Designing a minibinder for a tautomerase cis-CaaD-like domain-containing protein

The target, a tautomerase cis-CaaD-like domain-containing protein: MPMHRIYTPAGLYSSEEKQALAKAITSAYTSNSTGGPGLPPFYVGVFFIDLPEDSFYVGGEKHNHFVRFNVQHLARHFEIKEEKLKFMQLYEEKIEPFTAEKGLDWEVNIDEADPLMWHENGISPPAPNSEAELLWFYQNKATKFEGPSFKDLN

The starting binder: SDMYRDAIKKLRDRLTGIRRELAETEQKMKDNAGDDEDMEELTAYAAKLRADIAKAQMLLDRAIAGLAAE

Computed backbone of the complex, before any changes:
């Protein structure tokens, strides 16, 4: 699960823009073109937290043209500096129409969490790049499977 | 069936992406030959990418064999 909590002033994005932003973010994880993870699309959760006008303070000042992307990675961790820098570049490219092009200020932070403490529909997910992960990509939902899961990795 | 065809397409796309990333990483290694810290990290990344290629190729071969057996 790349889980996205996106804190935004209420009304900044229309329903259509939220849908488009969710699709753009999802494409960063489901594409294999950069050696990226090619995750099952349902792994990508995008949750908008719309906050009222008086809820955003940046640098001690009210700021209603600011968006915060709080991201948690589970299915894949980055091992190397280069991998992290390239993913951040890809991520920023995908959100650019919704951030820089709208004249906003924004901040992105990605945390990594332990996949052993992660279930989909009560199931420990398939091991990265396994046949079962490819099956979940195709099915686009969590189902029982044969083969290794995260609990079978060292 | 459609599952094998979808798997083959996805695995070929994955291999294309990983091979391009490996080529870029190897070029960076040539450009950074004198910097031991950067070279160590790039070498580790290239090794990871080569392992990923081997695994994806194995899965691709199995998917192709599965489709041919239908």
């Amino acid at each position: 699960m790349p889980m996205h909590r996106i804190y935004t002033p209420a009304g900044l994005y229309s329903s259509e823009e939220k849908q488009a932003l969710a699709k753009a973010i999802t494409s960063a994880y489901t594409s294999n073109s950069t050696g990226g993870p090619g995750l099952p699309p349902f792994y990508v959760g995008v949750f908008f937290i719309d906050l009222p006008e008086d809820s955003f303070y940046v640098g001690g000042e009210k700021h209603n043209h600011f968006v915060r992307f709080n991201v948690q990675h589970l299915a894949r961790h980055f091992e190397i500096k280069e991998e992290k820098l390239k993913f951040m570049q890809l991520y920023e490219e995908k959100i650019e129409p919704f951030t820089a092009e709208k004249g906003l200020d924004w901040e992105v932070n990605i945390d990594e969490a332990d996949p052993l403490m992660w279930h989909e529909n009560g199931i420990s997910p398939p091991a990265p790049n396994s046949e079962a992960e490819l099956l979940w990509f195709y099915q686009n939902k969590a189902t029982k499977f044969e083969g290794p899961s995260f609990k079978d990795l060292n | 069936s459609d599952m094998y065809r979808d798997a083959i397409k996805k695995l070929r796309d994955r291999l294309t992406g990983i091979r391009r990333e490996l080529a870029e990483t190897e070029q960076k290694m040539k450009d950074n030959a004198g910097d031991d810290e950067d070279m160590e990290e790039l070498t580790a990344y290239a090794a990871k990418l080569r392992a990923d290629i081997a695994k994806a190729q194995m899965l691709l071969d199995r998917a192709i064999a599965g489709l041919a057996a239908e």

None of these binders was made or tested; all structures and outcomes were computed.

Variant 1. E21D+E41D shortened a glutamate on each of the binder's helices. The starting design had no reliable pose, so their original contacts were unknown. Honestly, the predicted result looked like an improvement, and it became the incumbent. D21 formed a salt bridge with target K86, and D41 rested against target K81. The shorter acids may have fitted these lysines better, though neither mutation was tried alone.

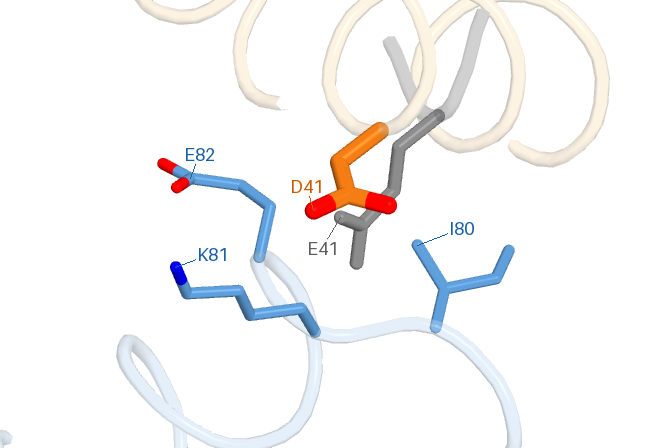
E41D beside target I80, K81 and E82, with the old side chain gray, the new one orange and target residues blue. The close-ups each come from a single predicted structure, whose polar contacts are dashed; the text counts only contacts that most of the models share.

Variant 2. K28Y replaced a helix 1 lysine that formed a salt bridge with target E82. Under this mutation, predicted affinity moved downward. The tyrosine found no lasting partner, and the bridge from binder E24 to target K86 also disappeared. The positive charge probably helped hold both pairs in register.

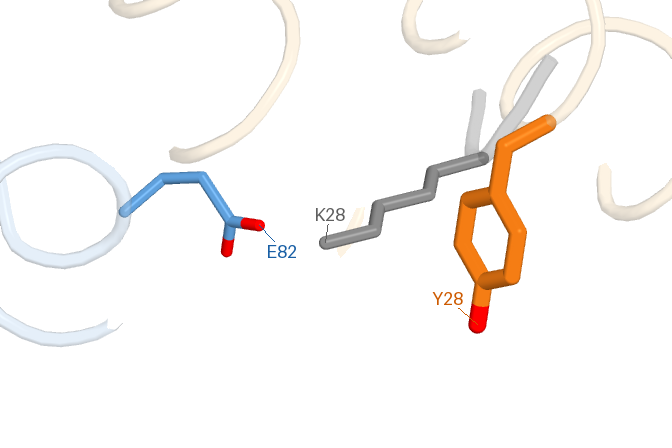
K28Y beside target E82.

Variant 3. Y45H+K48Y changed helix 2, where Y45 lay against target I80, E82, E83 and K86, while K48 touched I80 and paired with E83. With both mutations, the complex was expected to be much less stable. No reliable pose remained. Losing a broad ring, a complementary charge or both could have been responsible.

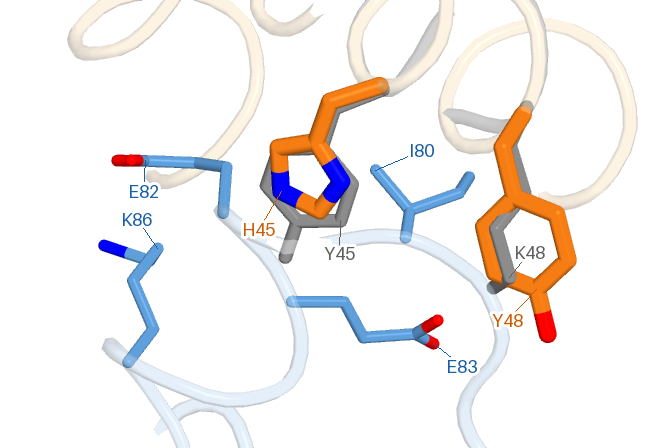
Y45H+K48Y overlaid on the earlier design's pose, with target I80, E82, E83 and K86.

Variant 4. D13T+L42I altered a helix 1 aspartate that grazed target N32 and S33, and a helix 2 leucine that leaned on target E82. In the prediction, this looked like a step backward. Neither replacement kept a steady contact, while binder K10 lost target L134 and binder R14 lost its hydrogen bond to target N129. Both new side chains branch near the backbone, which may have suited the helices poorly.

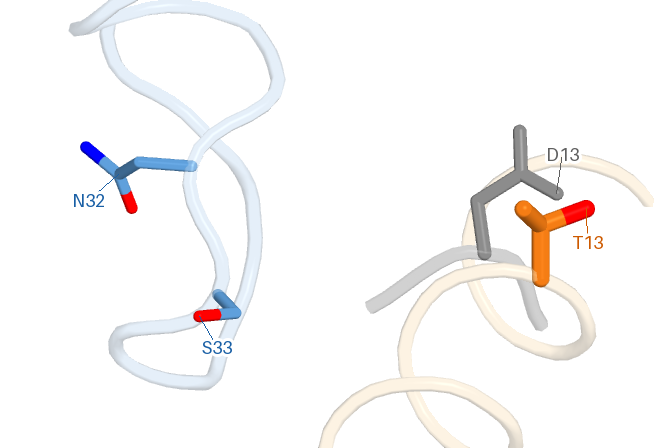
D13T beside target N32 and S33.

Variant 5. R20S+Y45N replaced a helix 1 arginine that brushed target S33 and T34, along with the tyrosine covering target I80, E82, E83 and K86. Under this pair, computed affinity fell sharply. The binder could no longer be placed reliably. Given how little R20 touched, the missing ring was the likelier cause.

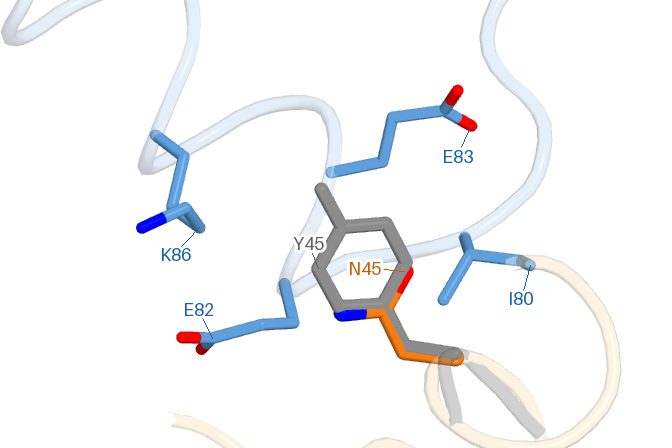
Y45N overlaid on the earlier design's pose, with target I80, E82, E83 and K86.

Variant 6. K10Y+E70Q changed helix 1 and the binder's tail. K10 hydrogen-bonded to the backbone of target G38 and touched target L134 and F137; E70 had no regular partner. The modelled complex was about as stable as before, so the incumbent stayed. Y10 kept those contacts and added target N32 and Y138. Binder D41 gained hydrogen bonds to the backbone of target K81 and E82 but approached E82's negative charge, possibly offsetting the gains.

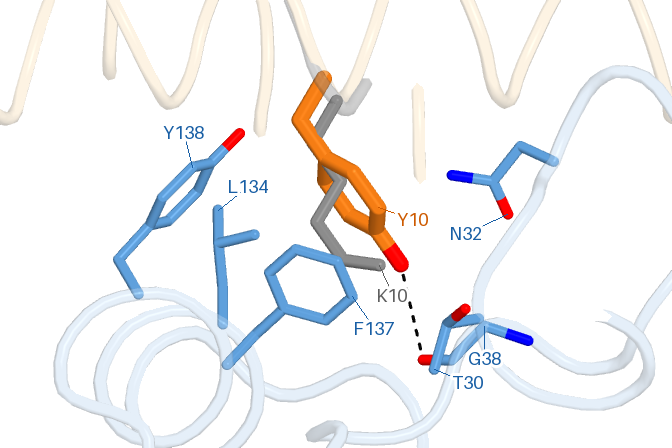
K10Y among target T30, N32, G38, L134, F137 and Y138.

Variant 7. D2M+R20E changed two helix 1 residues: D2 had no steady contact, and R20 skimmed target S33 and T34. Honestly, the prediction looked like a wash, and neither mutation was kept. Neither new residue engaged the target, which probably explained why even a charge reversal was tolerated.

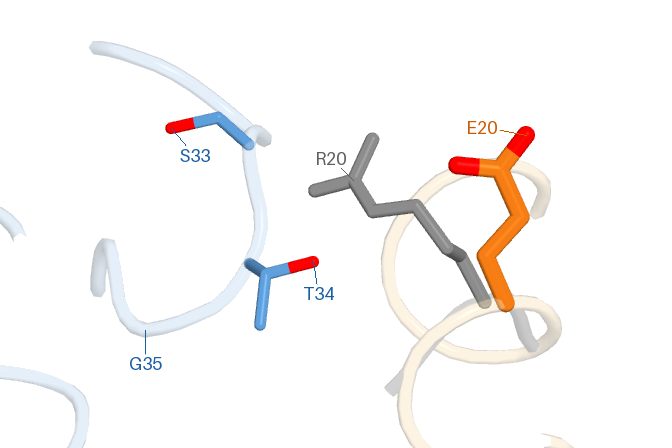
R20E beside target S33, T34 and G35.

Variant 8. M3N+K48F replaced a helix 1 methionine resting on target L135 and the helix 2 lysine that met target I80 and E83. Under these mutations, predicted affinity dropped steeply. No dependable pose emerged. Asparagine is a poor partner for leucine, and phenylalanine cannot form a salt bridge, so either could have hurt.

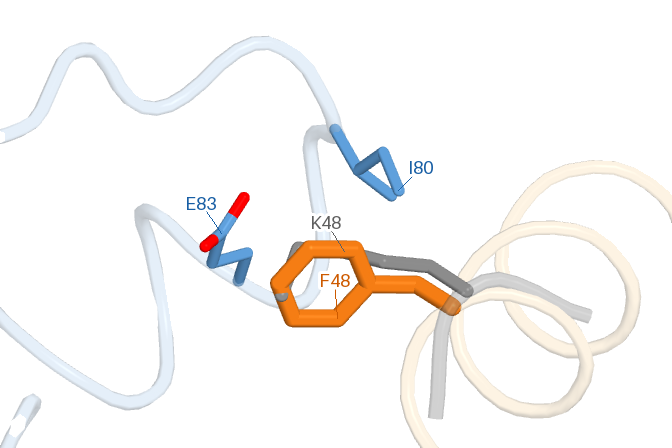
K48F beside target I80 and E83.

Variant 9. R20E+D41E reversed the charge near target S33 and T34 and lengthened the acid lying against target K81. Assuming the binder acquired both, the complex was predicted to be less stable. E20 only grazed T34, while E41 still touched K81 and added a hydrogen bond to its backbone. Variant 7 had tolerated R20E, which cast suspicion on D41E, but the contacts did not explain the decline.

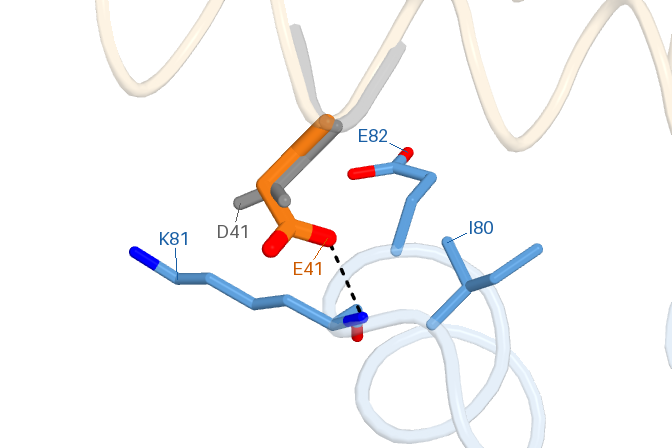
D41E beside target I80, K81 and E82.

Variant 10. K10M+Y45Q exchanged the lysine contacting target G38, L134 and F137 and the tyrosine spanning target I80, E82, E83 and K86. The computed result looked like a long step backward. The binder's placement became uncertain, as with the earlier Y45 replacements. Glutamine probably could not reproduce the ring's flat surface, although K10M may have contributed.

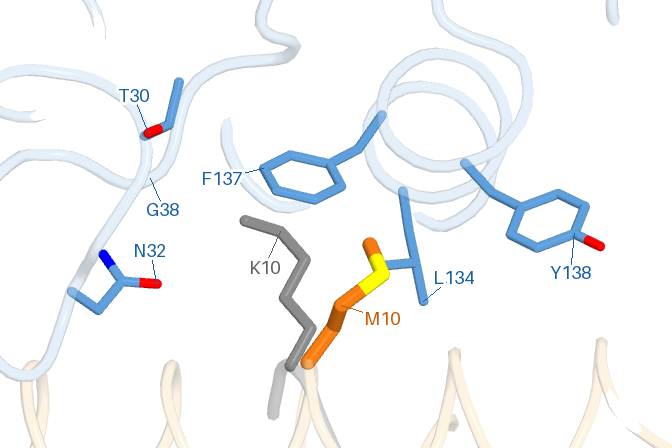
K10M among target T30, N32, G38, L134, F137 and Y138.

Variant 11. L11Y enlarged a helix 1 leucine that sat against target L134. Under this mutation, predicted affinity hardly moved, and the incumbent stood. Y11 made only glancing contact with L134, and binder L59 lost touch with target E131. The interface apparently tolerated looser packing here.

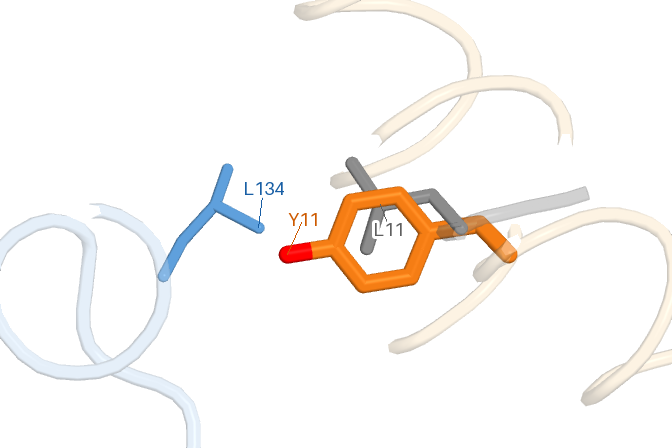
L11Y beside target L134.

Variant 12. D6V replaced a helix 1 aspartate lying against target Y138. With this single mutation, the complex was predicted to be much more stable, and the variant became the incumbent. V6 touched both F137 and Y138 on the target, and binder R14 gained a hydrogen bond to the backbone of target P37. Valine likely suited these aromatic rings because it could cover them without the cost of stripping water from a charge.

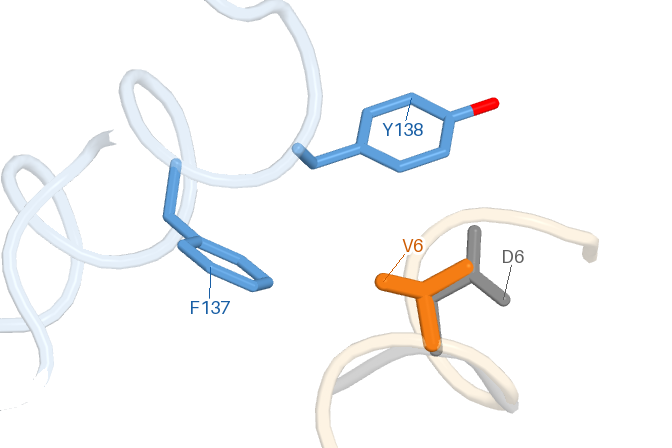
D6V beside target F137 and Y138.

Variant 13. R14L+K55N changed a helix 1 arginine that touched target N32 and bonded to the backbone of target P37, plus a helix 2 lysine resting on target N129. Frankly, the prediction looked like a major setback. L14 touched target N32, G36 and P37 without that hydrogen bond, while N55 bonded to the backbone of N129. Binder K10 shifted from target G38 and L134 to T30 and P37, and binder V6 lost target F137. Leucine's side chain cannot donate a hydrogen bond, which may have unsettled the fit against this loop.

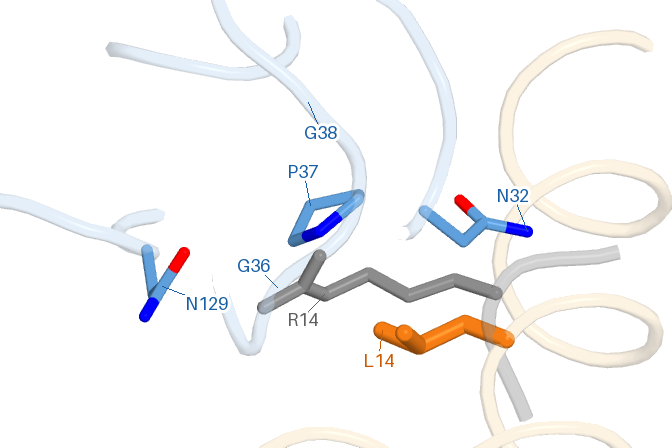
R14L among target N32, G36, P37, G38 and N129.

Variant 14. K10T+D21Q altered the lysine contacting target G38, L134 and F137, and the helix 1 aspartate that by now touched target T34 and hydrogen-bonded to the backbone of T34 and G35. Under this pair, modelled affinity declined. T10 retained only F137, and Q21 only the G35 bond. Binder V6 and R14 also lost target F137 and P37, respectively. Threonine may have been too short to reach the loop, or glutamine too long to fit it.

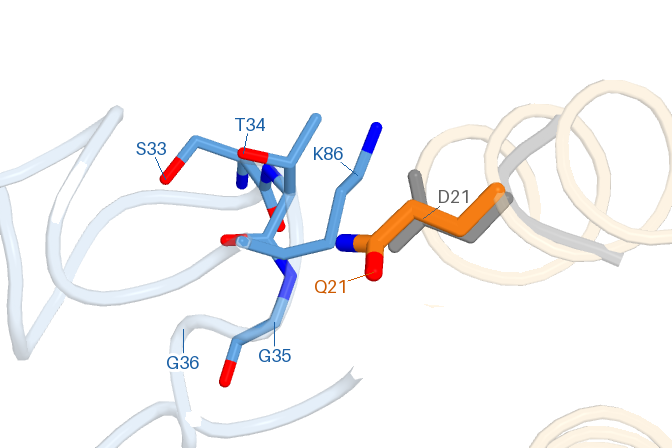
D21Q among target S33, T34, G35, G36 and K86.

Variant 15. I18S+D41F replaced a helix 1 isoleucine that brushed target N32 and the aspartate against target K81. Assuming both mutations, the complex was expected to be far less stable. S18 had no lasting contact, and F41 lay on target I80 instead. Binder R14 lost its bond to target P37, and binder D21 lost contacts with target T34 and G35. The bulky ring may have displaced the binder, or serine may have weakened its helix.

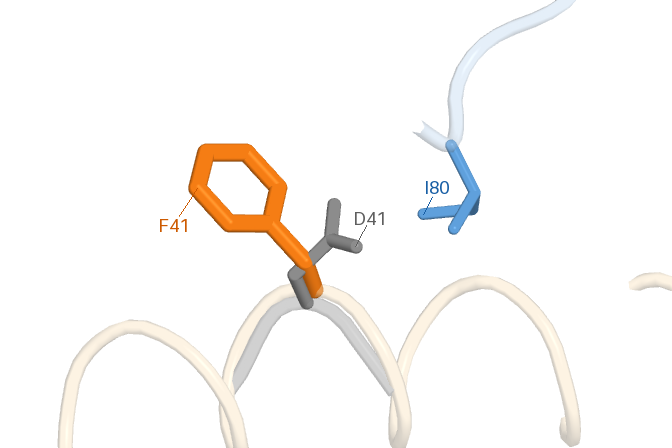
D41F beside target I80, with the old binder overlaid on the new pose.

Variant 16. K10L+Y45N changed the lysine at target G38, L134 and F137 and the tyrosine across target I80, E82, E83 and K86. Honestly, this mutant looked much worse in the prediction. L10 kept the hydrophobic contacts but lost the G38 bond, and N45 reached only I80. Binder D13 picked up target S31 and N32, while binder V6, R14 and D21 all lost contacts. The result again suggested a need for the ring, though K10L could have shared the blame.

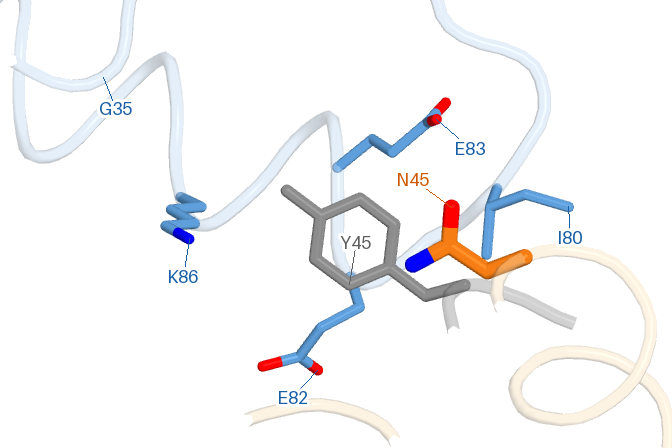
Y45N among target G35, I80, E82, E83 and K86.

Variant 17. A7I+K55N replaced a helix 1 alanine with no steady target contact and the lysine resting on target N129. Under these mutations, predicted affinity moved upward, and this variant became the incumbent. I7 reached target L134, and N55 hydrogen-bonded to the backbone of N129. Binder K10 moved its backbone bond from target G38 to T30 and left L134, while binder V6 lost target F137. Either the added hydrophobic contact or the new bonding could have helped. Since K55N also appeared in variant 13, R14L seemed the likelier problem there.

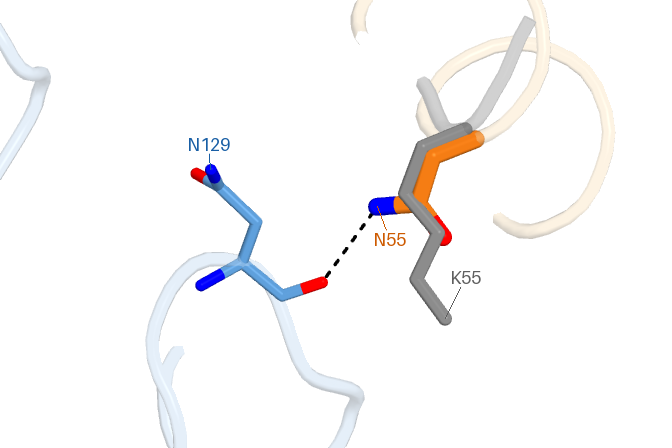
K55N beside target N129.

The best design overall carried D6V+A7I+E21D+E41D+K55N and was predicted to bind far better than the start, with a well-defined interface: SDMYRVIIKKLRDRLTGIRRDLAETEQKMKDNAGDDEDMEDLTAYAAKLRADIANAQMLLDRAIAGLAAE

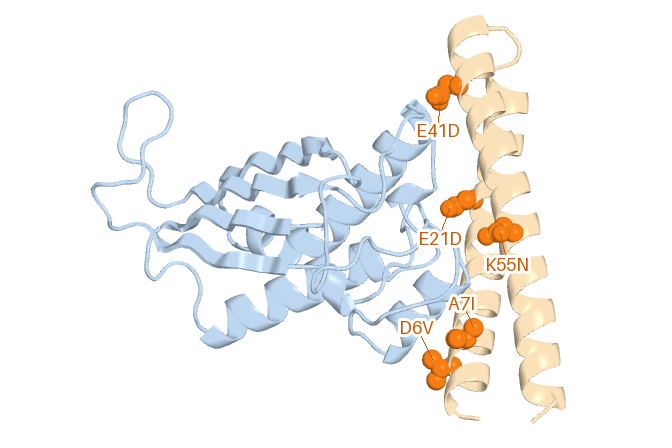
The whole final complex, with the target pale blue, the binder pale orange and side chains that differ from the start as orange spheres.

On helix 1, the predictions favored hydrophobic side chains facing the target's L134 to Y138 stretch: binder M3 and V6 on Y138, and I7 and L11 on L134. Valine in place of aspartate at position 6 was the clearest single gain. The target's T30 to G38 region suited polar partners, with a short acid at binder position 21, arginine at 14 and a long hydrogen-bond donor at 10, where tyrosine did about as well as lysine.

Around target I80 to K86, the predictions favored the binder's Y45 ring, the short D41 and complementary charges: binder K48, K28 and E24 opposite target E83, E82 and K86, respectively. Binder N55, L59 and R62 completed the interface near target N129 and E131. The changes to avoid were smaller polar residues at 45, aromatics replacing the lysines at 28 or 48, larger side chains at 41 and leucine at 14, although most of these warnings came from paired mutations.